# Editing a minibinder against an NTF2 family protein from Tistrella

A glycine, with no side chain to shield its backbone, sits in a loop at the binding site of our target, a nuclear transport factor 2 family protein from Tistrella. Every structure and binding outcome here is computed, and none has been measured in the lab.

Target (possibly one domain of the protein): MSAHPPRLISPAPVIRHWITAVNTGNSEALRACFATDAIVTDGSRTIRGLPSIGAWAAHEIFAPRLSMHPIMGREHDDGSDQLVDMLVDGDIDRTGLPDPLIMTLRFTITGALIARLVITLSQRQ

Starting minibinder, 87 residues: NNYIIIKKLYIKSLKLLKKVKKLKDEKLLKKAEKYAKAAKKVWKKLLDKGYSESDGYVGFLPNAAIQYLEQQFEEIKKELEELKKKQ

That glycine is G96, in the target's I92–P98 loop. The binder's first helix lies against this loop, while its third runs from there toward target D42 and L121. Each mutant is compared with the baseline, the best design so far. Edits always refer to the binder.

## F60M

What does a flexible side chain do in place of a ring in helix 3?

Prediction: binding is improved, and F60M enters the baseline. F60 only grazes target D93. In a shifted pose, M60 packs against target D42, M103 and I119 and makes backbone hydrogen bonds to D42 and E60. Methionine probably bends to reach this partly hydrophobic patch, outweighing lost bonds to target D93 and L121.

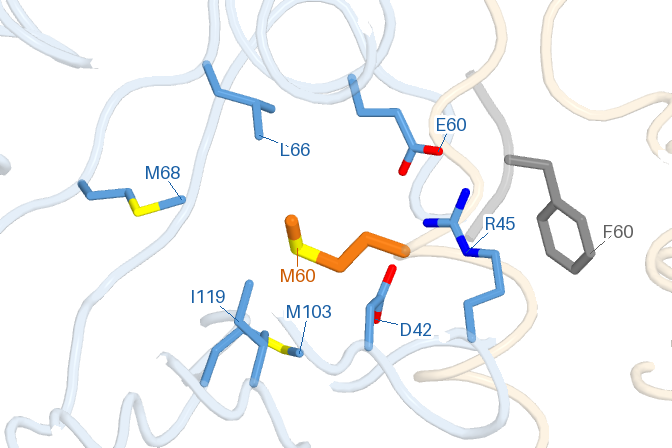
F60M near target D42, E60, M103 and I119, with the old binder laid onto the new pose (old side chain gray, new orange, target blue). In every panel, a dashed line is a polar contact in that particular model; the text goes by what most predictions agree on, which may be fewer bonds.

## I4K/Y35Q/P62M

What happens with one edit in each helix?

Prediction: this mutant binds better and becomes the baseline. None of these positions touches the target steadily, before or after, so contacts don't explain the gain. Removing a proline might steady helix 3, but that edit isn't tested alone.

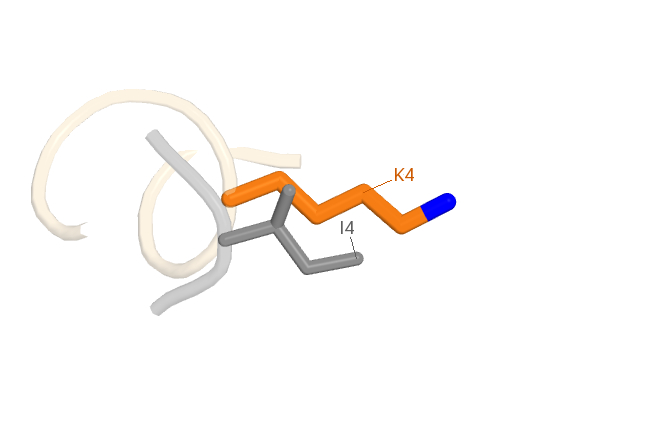
I4K, with no target residue close enough to draw.

## Y10L/Y57F/Q67D

How do trimmed polar side chains fare?

Prediction: binding is reduced. L10 loses tyrosine's packing and hydrogen bond at target G96, and F57 lacks the earlier backbone bond to target H59. D67 still touches target L121 but no longer bonds to its backbone. Any of these losses could contribute.

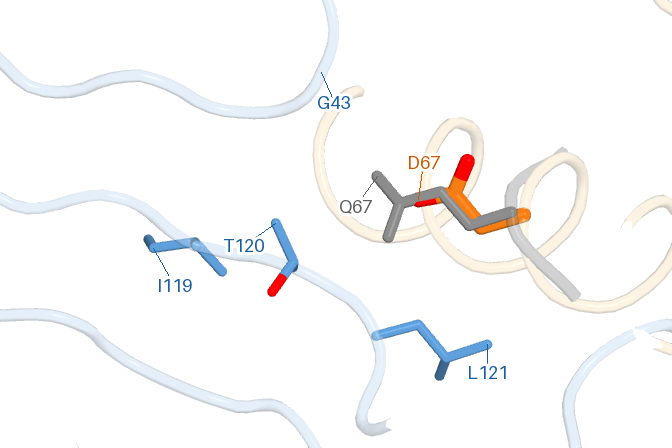
Q67D beside target I119, T120 and L121.

## L47H/E53N/V58K

Do polar residues suit helix 2 and the loop after it?

Prediction: the mutant binds less well. H47 adds target S44 to the existing R45 contact, and N53 settles against target H59. K58, however, gives up valine's packing on target E60 and P64, a plausible cost.

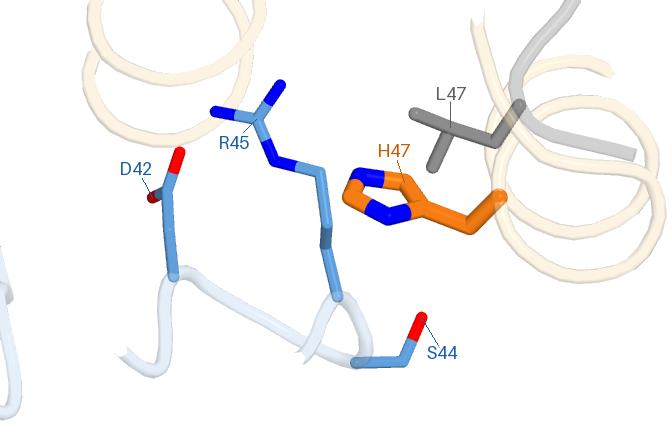
L47H beside target D42, S44 and R45.

## Q71R

What does a longer hydrogen bond donor do?

Prediction: binding drops. Q71 bonds to the backbone of target S122. Arginine keeps that bond, adds one to L121's backbone and packs on L121 and Q123. The richer contacts don't account for the drop, though holding a long, charged side chain still may carry a cost.

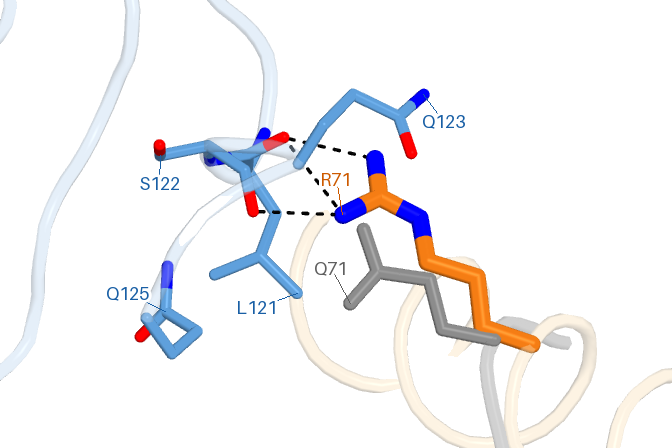
Q71R beside target L121, S122 and Q123.

## V58G/L61F/Q67E

What follows from a glycine, a ring and an acid?

Prediction: binding is greatly reduced. F61 extends leucine's contacts with target I92 and L97 to L66, V88 and L101. But G58 loses valine's packing, E67 loses the bond to target L121, and binder N63 lets go of target D42. The extra hydrophobic contact apparently cannot compensate.

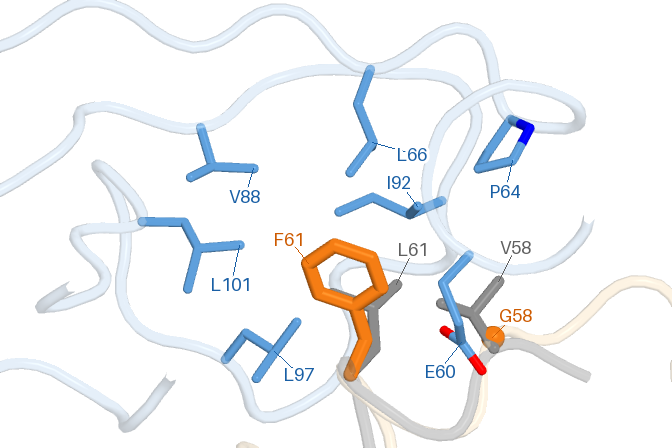
L61F and V58G among target E60, P64, L66, I92 and L101.

## K37E/G59P/L61M/I66M

How does helix 3 respond to a proline and two methionines, alongside a charge reversal in helix 2?

Prediction: binding improves, and all four edits join the baseline. P59 trades glycine's backbone bond to target E60 for packing on H59 and E60. M61 keeps target I92 and swaps L97 for L101. Positions 37 and 66 stay out of contact. Proline often suits the start of a helix and methionine adapts to hydrophobic surfaces, but neither can claim the gain alone.

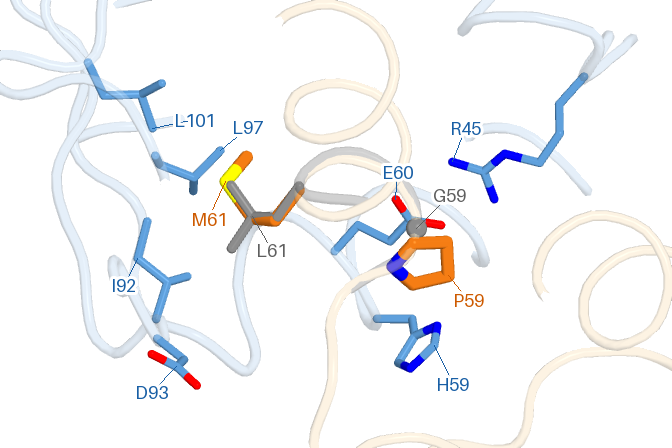
L61M and G59P near target H59, E60, I92 and L101.

## Y3V/E53S/Y57E/E75M

What about edits around the rim of the interface?

Prediction: binding is essentially unchanged, so the baseline stays. V3 loses the hydrogen bond to target D93, and E57 brings a like charge near that aspartate. S53 loosens its contact with target H59, and M75 loses a faint one with R124. Binder Y10 moves its bond from target G96 to T95. The rim seems forgiving, unless effects cancel.

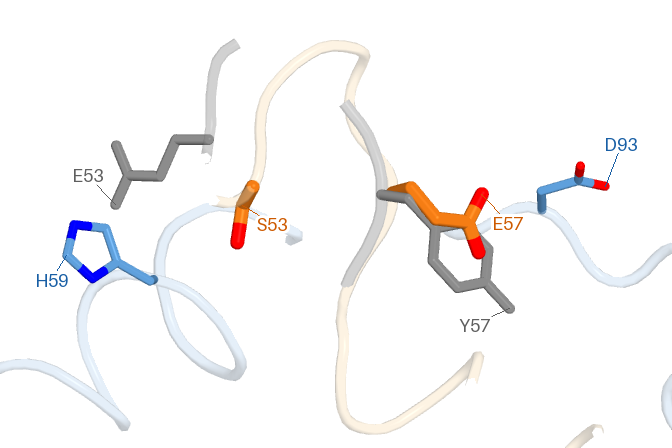
Y57E and E53S near target H59 and D93.

## Y3I/Y10F/A64Q

What if two tyrosines lose their hydroxyls and an alanine grows?

Prediction: binding falls sharply. No reliable pose emerges, so new contacts can't be read. In the baseline, Y3 and Y10 bond to target D93 and G96, which the replacement side chains cannot do. A64 sits against target M103, where glutamine might be crowded.

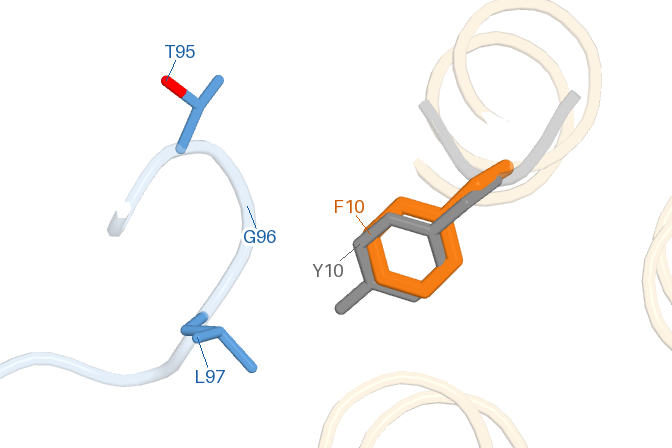
Y10F laid onto the earlier design's pose, beside target T95, G96 and L97.

## Y3R/L47K/E53I/V58A

Do basic residues and small hydrophobics work here?

Prediction: a large reduction in binding. R3 loses target D93 despite its opposite charge, K47 moves from target R45 to S44, and I53 stays on H59. A58 hardly reaches target E60, and binder N63 loses its side-chain bond to target D42. Every replacement of V58 has now shed its packing, though always alongside other edits.

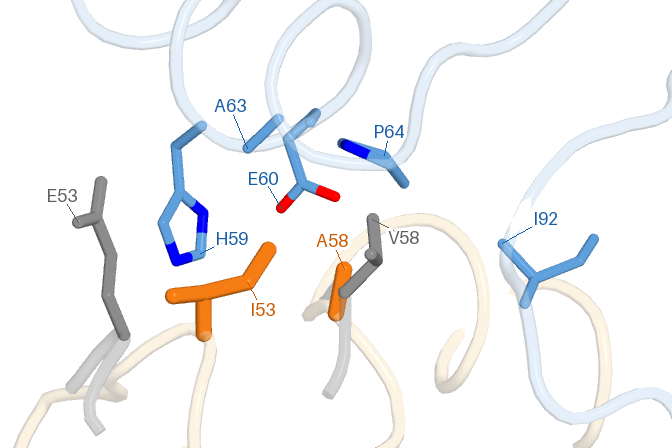
V58A and E53I near target H59, E60 and P64.

## Y3K/Q67L/E75R

Can leucine stand in for glutamine beside the target's strand?

Prediction: binding is much reduced. L67 packs on target T120 and L121, but its side chain cannot hydrogen bond, a loss it shares with the acidic replacements. K3 loses target D93, while R75 picks up Q125. Binder P59 and M60 also lose some packing, so blame is hard to place.

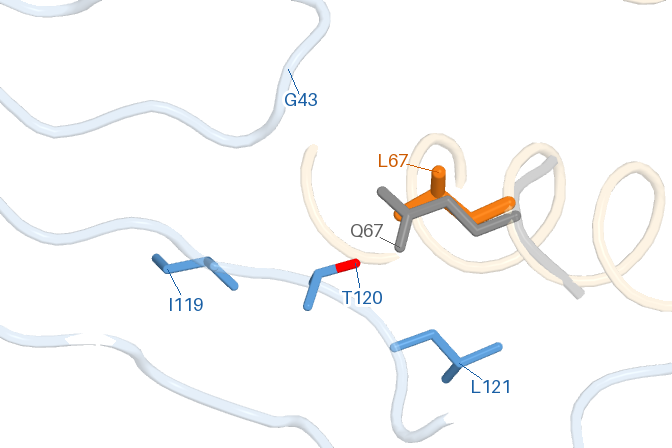
Q67L beside target T120 and L121.

## L14M/P59V/Q72P

What happens when helix 3 loses one proline and gains another?

Prediction: binding is far weaker, with no trustworthy pose. In the baseline, L14 rests on target G96 and P59 on H59 and E60, while Q72 just brushes R124. A proline within the helix could break its backbone hydrogen bonding, though that is conjecture.

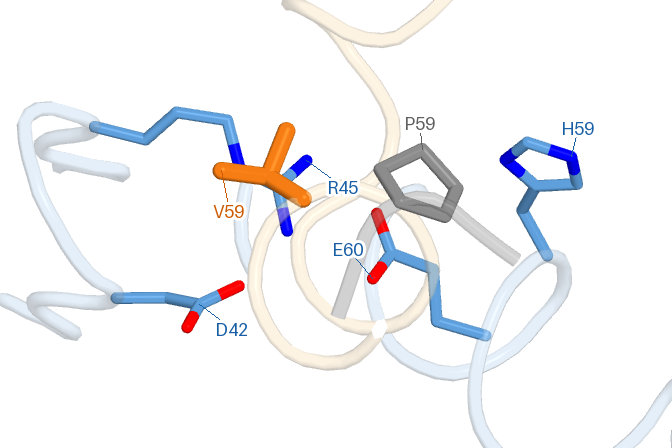
P59V laid onto the earlier design's pose, near target H59 and E60.

## I11K/N63G/Q71E/Q72K

What comes of replacing three amides and an isoleucine?

Prediction: binding is heavily reduced. The pose shifts, G63 loses all of asparagine's hold on target D42, and E71 loses the bond to target S122. K11 still packs on target T95, while K72 is out of contact. Glycine and glutamate side chains offer no donor, which probably matters here.

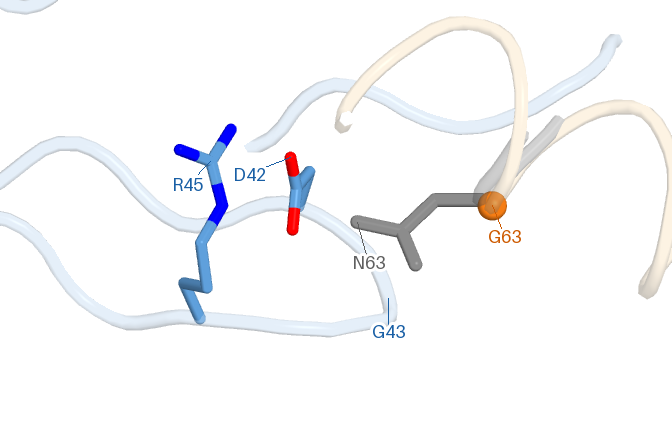
N63G near target D42, G43 and R45.

## Y10W

How does a larger ring sit against the glycine loop?

Prediction: binding weakens. Y10 packs on target G96 and bonds to its backbone, whereas W10 only skims T95 and G96. This single edit suggests that tyrosine's shape and hydroxyl fit the loop in a way that a bigger aromatic cannot copy.

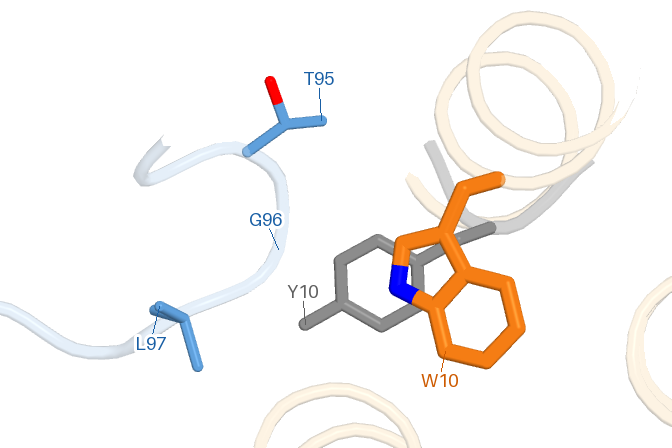
Y10W beside target T95, G96 and L97.

## N63G

What does this edit do on its own?

Prediction: binding is reduced. N63 packs on target D42 and bonds to both its backbone and side chain. Glycine does none of this and may also loosen the helix. The loss is smaller than with I11K/N63G/Q71E/Q72K, suggesting that the companion edits added to that drop.

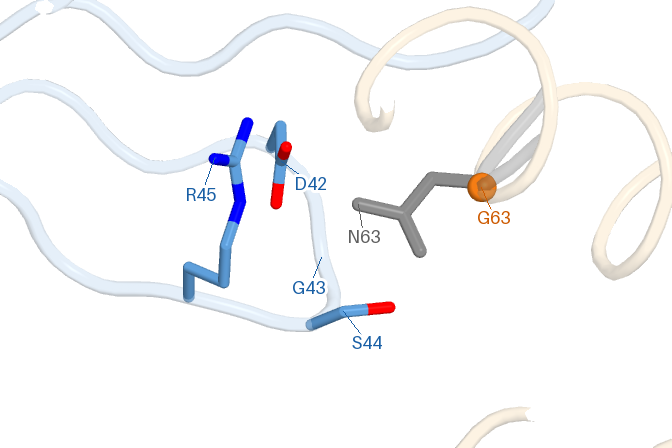
N63G near target D42, G43, S44 and R45.

## E53P/Y68R/E75D

Can arginine take over from the tyrosine in helix 3?

Prediction: binding declines. R68 keeps target P98 and L121 and adds bonds to the backbone of G96 and L97, but binder L14 loses its packing on G96. P53 stays on target H59, and D75 is out of contact. The contacts give no clear cause.

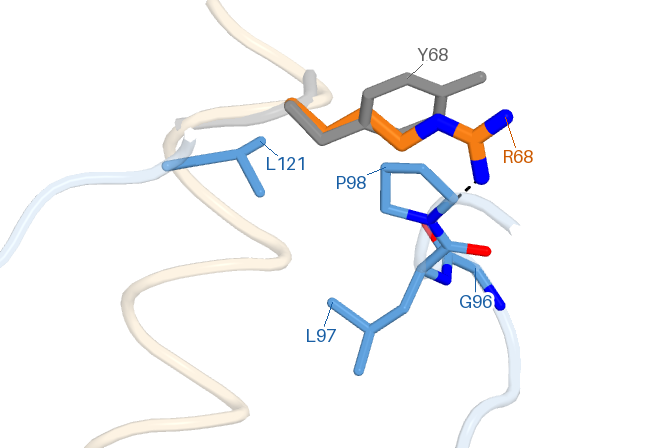
Y68R among target G96, L97, P98 and L121.

## Y3R/M60R/Q71Y

How does a positive charge do near the target's acids?

Prediction: binding suffers a large drop. R60 leaves methionine's place on target D42, E60 and I119 for H59 and P64, and binder V58 and P59 lose packing. R3 misses target D93, and Y71 bonds to L121 instead of S122. Arginine likely suits the partly hydrophobic patch poorly, despite the nearby acids.

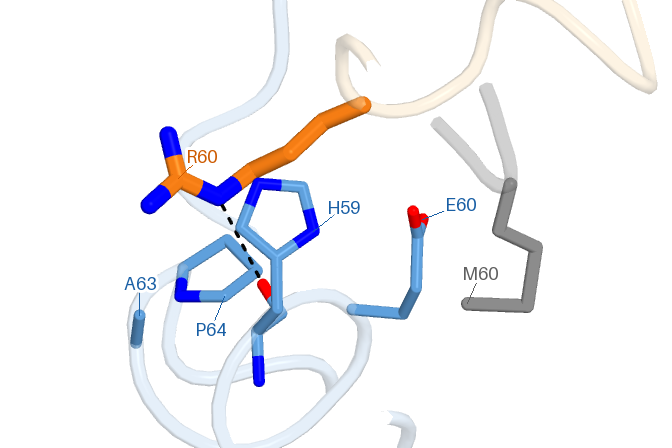
M60R near target H59, E60 and P64, with the old binder laid onto the new pose.

## K7S/Y10H/E53L/E75N

What do shorter polar side chains do on helix 1?

Prediction: binding is strongly reduced. S7 loses lysine's packing and bond at target T95, while H10 touches G96 without bonding to it. L53 stays on target H59, and N75 makes no steady contact. Losing these bonds to the loop backbone together is a likely cause.

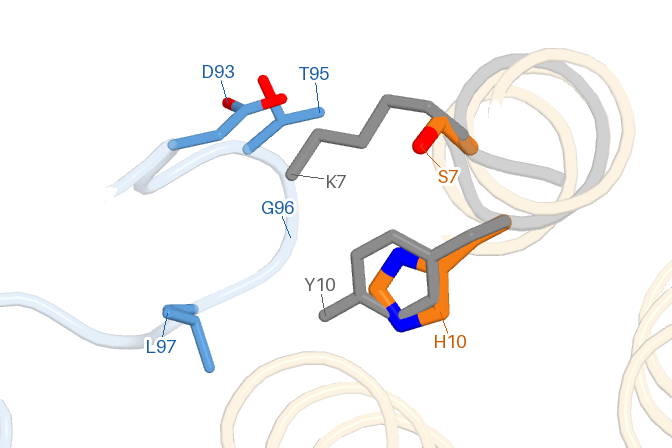
Y10H and K7S beside target D93, T95, G96 and L97.

## What this target wants

The best design is I4K/Y35Q/K37E/G59P/F60M/L61M/P62M/I66M. It has a confidently modelled interface and is predicted to bind far better than the start.

Final sequence: NNYKIIKKLYIKSLKLLKKVKKLKDEKLLKKAEKQAEAAKKVWKKLLDKGYSESDGYVPMMMNAAMQYLEQQFEEIKKELEELKKKQ

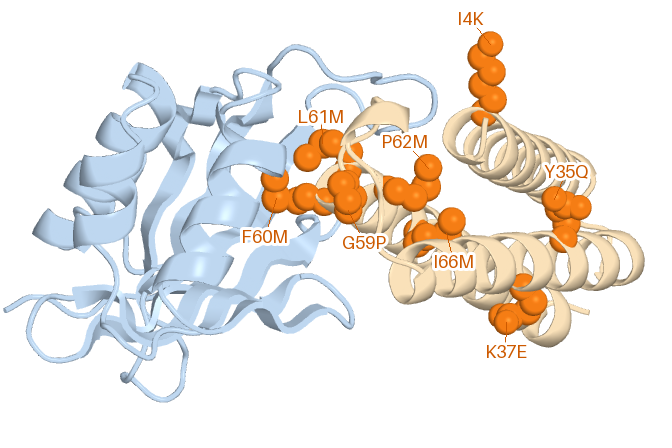
The final complex, with the target pale blue, the binder pale orange and the changed side chains as orange spheres.

The predictions favor flexible hydrophobic residues at the center, above all binder M60 against target D42, E60 and I119. Its neighbors have less direct support: M61 on target I92 and L101, a small A64 on M103, and V58 and P59 over the H59–P64 stretch.

Around that center, they favor side chains that donate hydrogen bonds, largely to the target's backbone. Single edits support binder Y10 at target G96, N63 at D42 and Q71 at S122. Combined edits also point to binder K7 at target T95 and Q67 at L121. Binder positions 3, 53, 57 and 75 look more tolerant.

The predictions argue against tryptophan at binder position 10, glycine at 63 and arginine at 71, and more tentatively against arginine at 60 or 68 and any replacement tried for V58 or Q67. Added contacts alone are a poor guide to predicted binding on this target.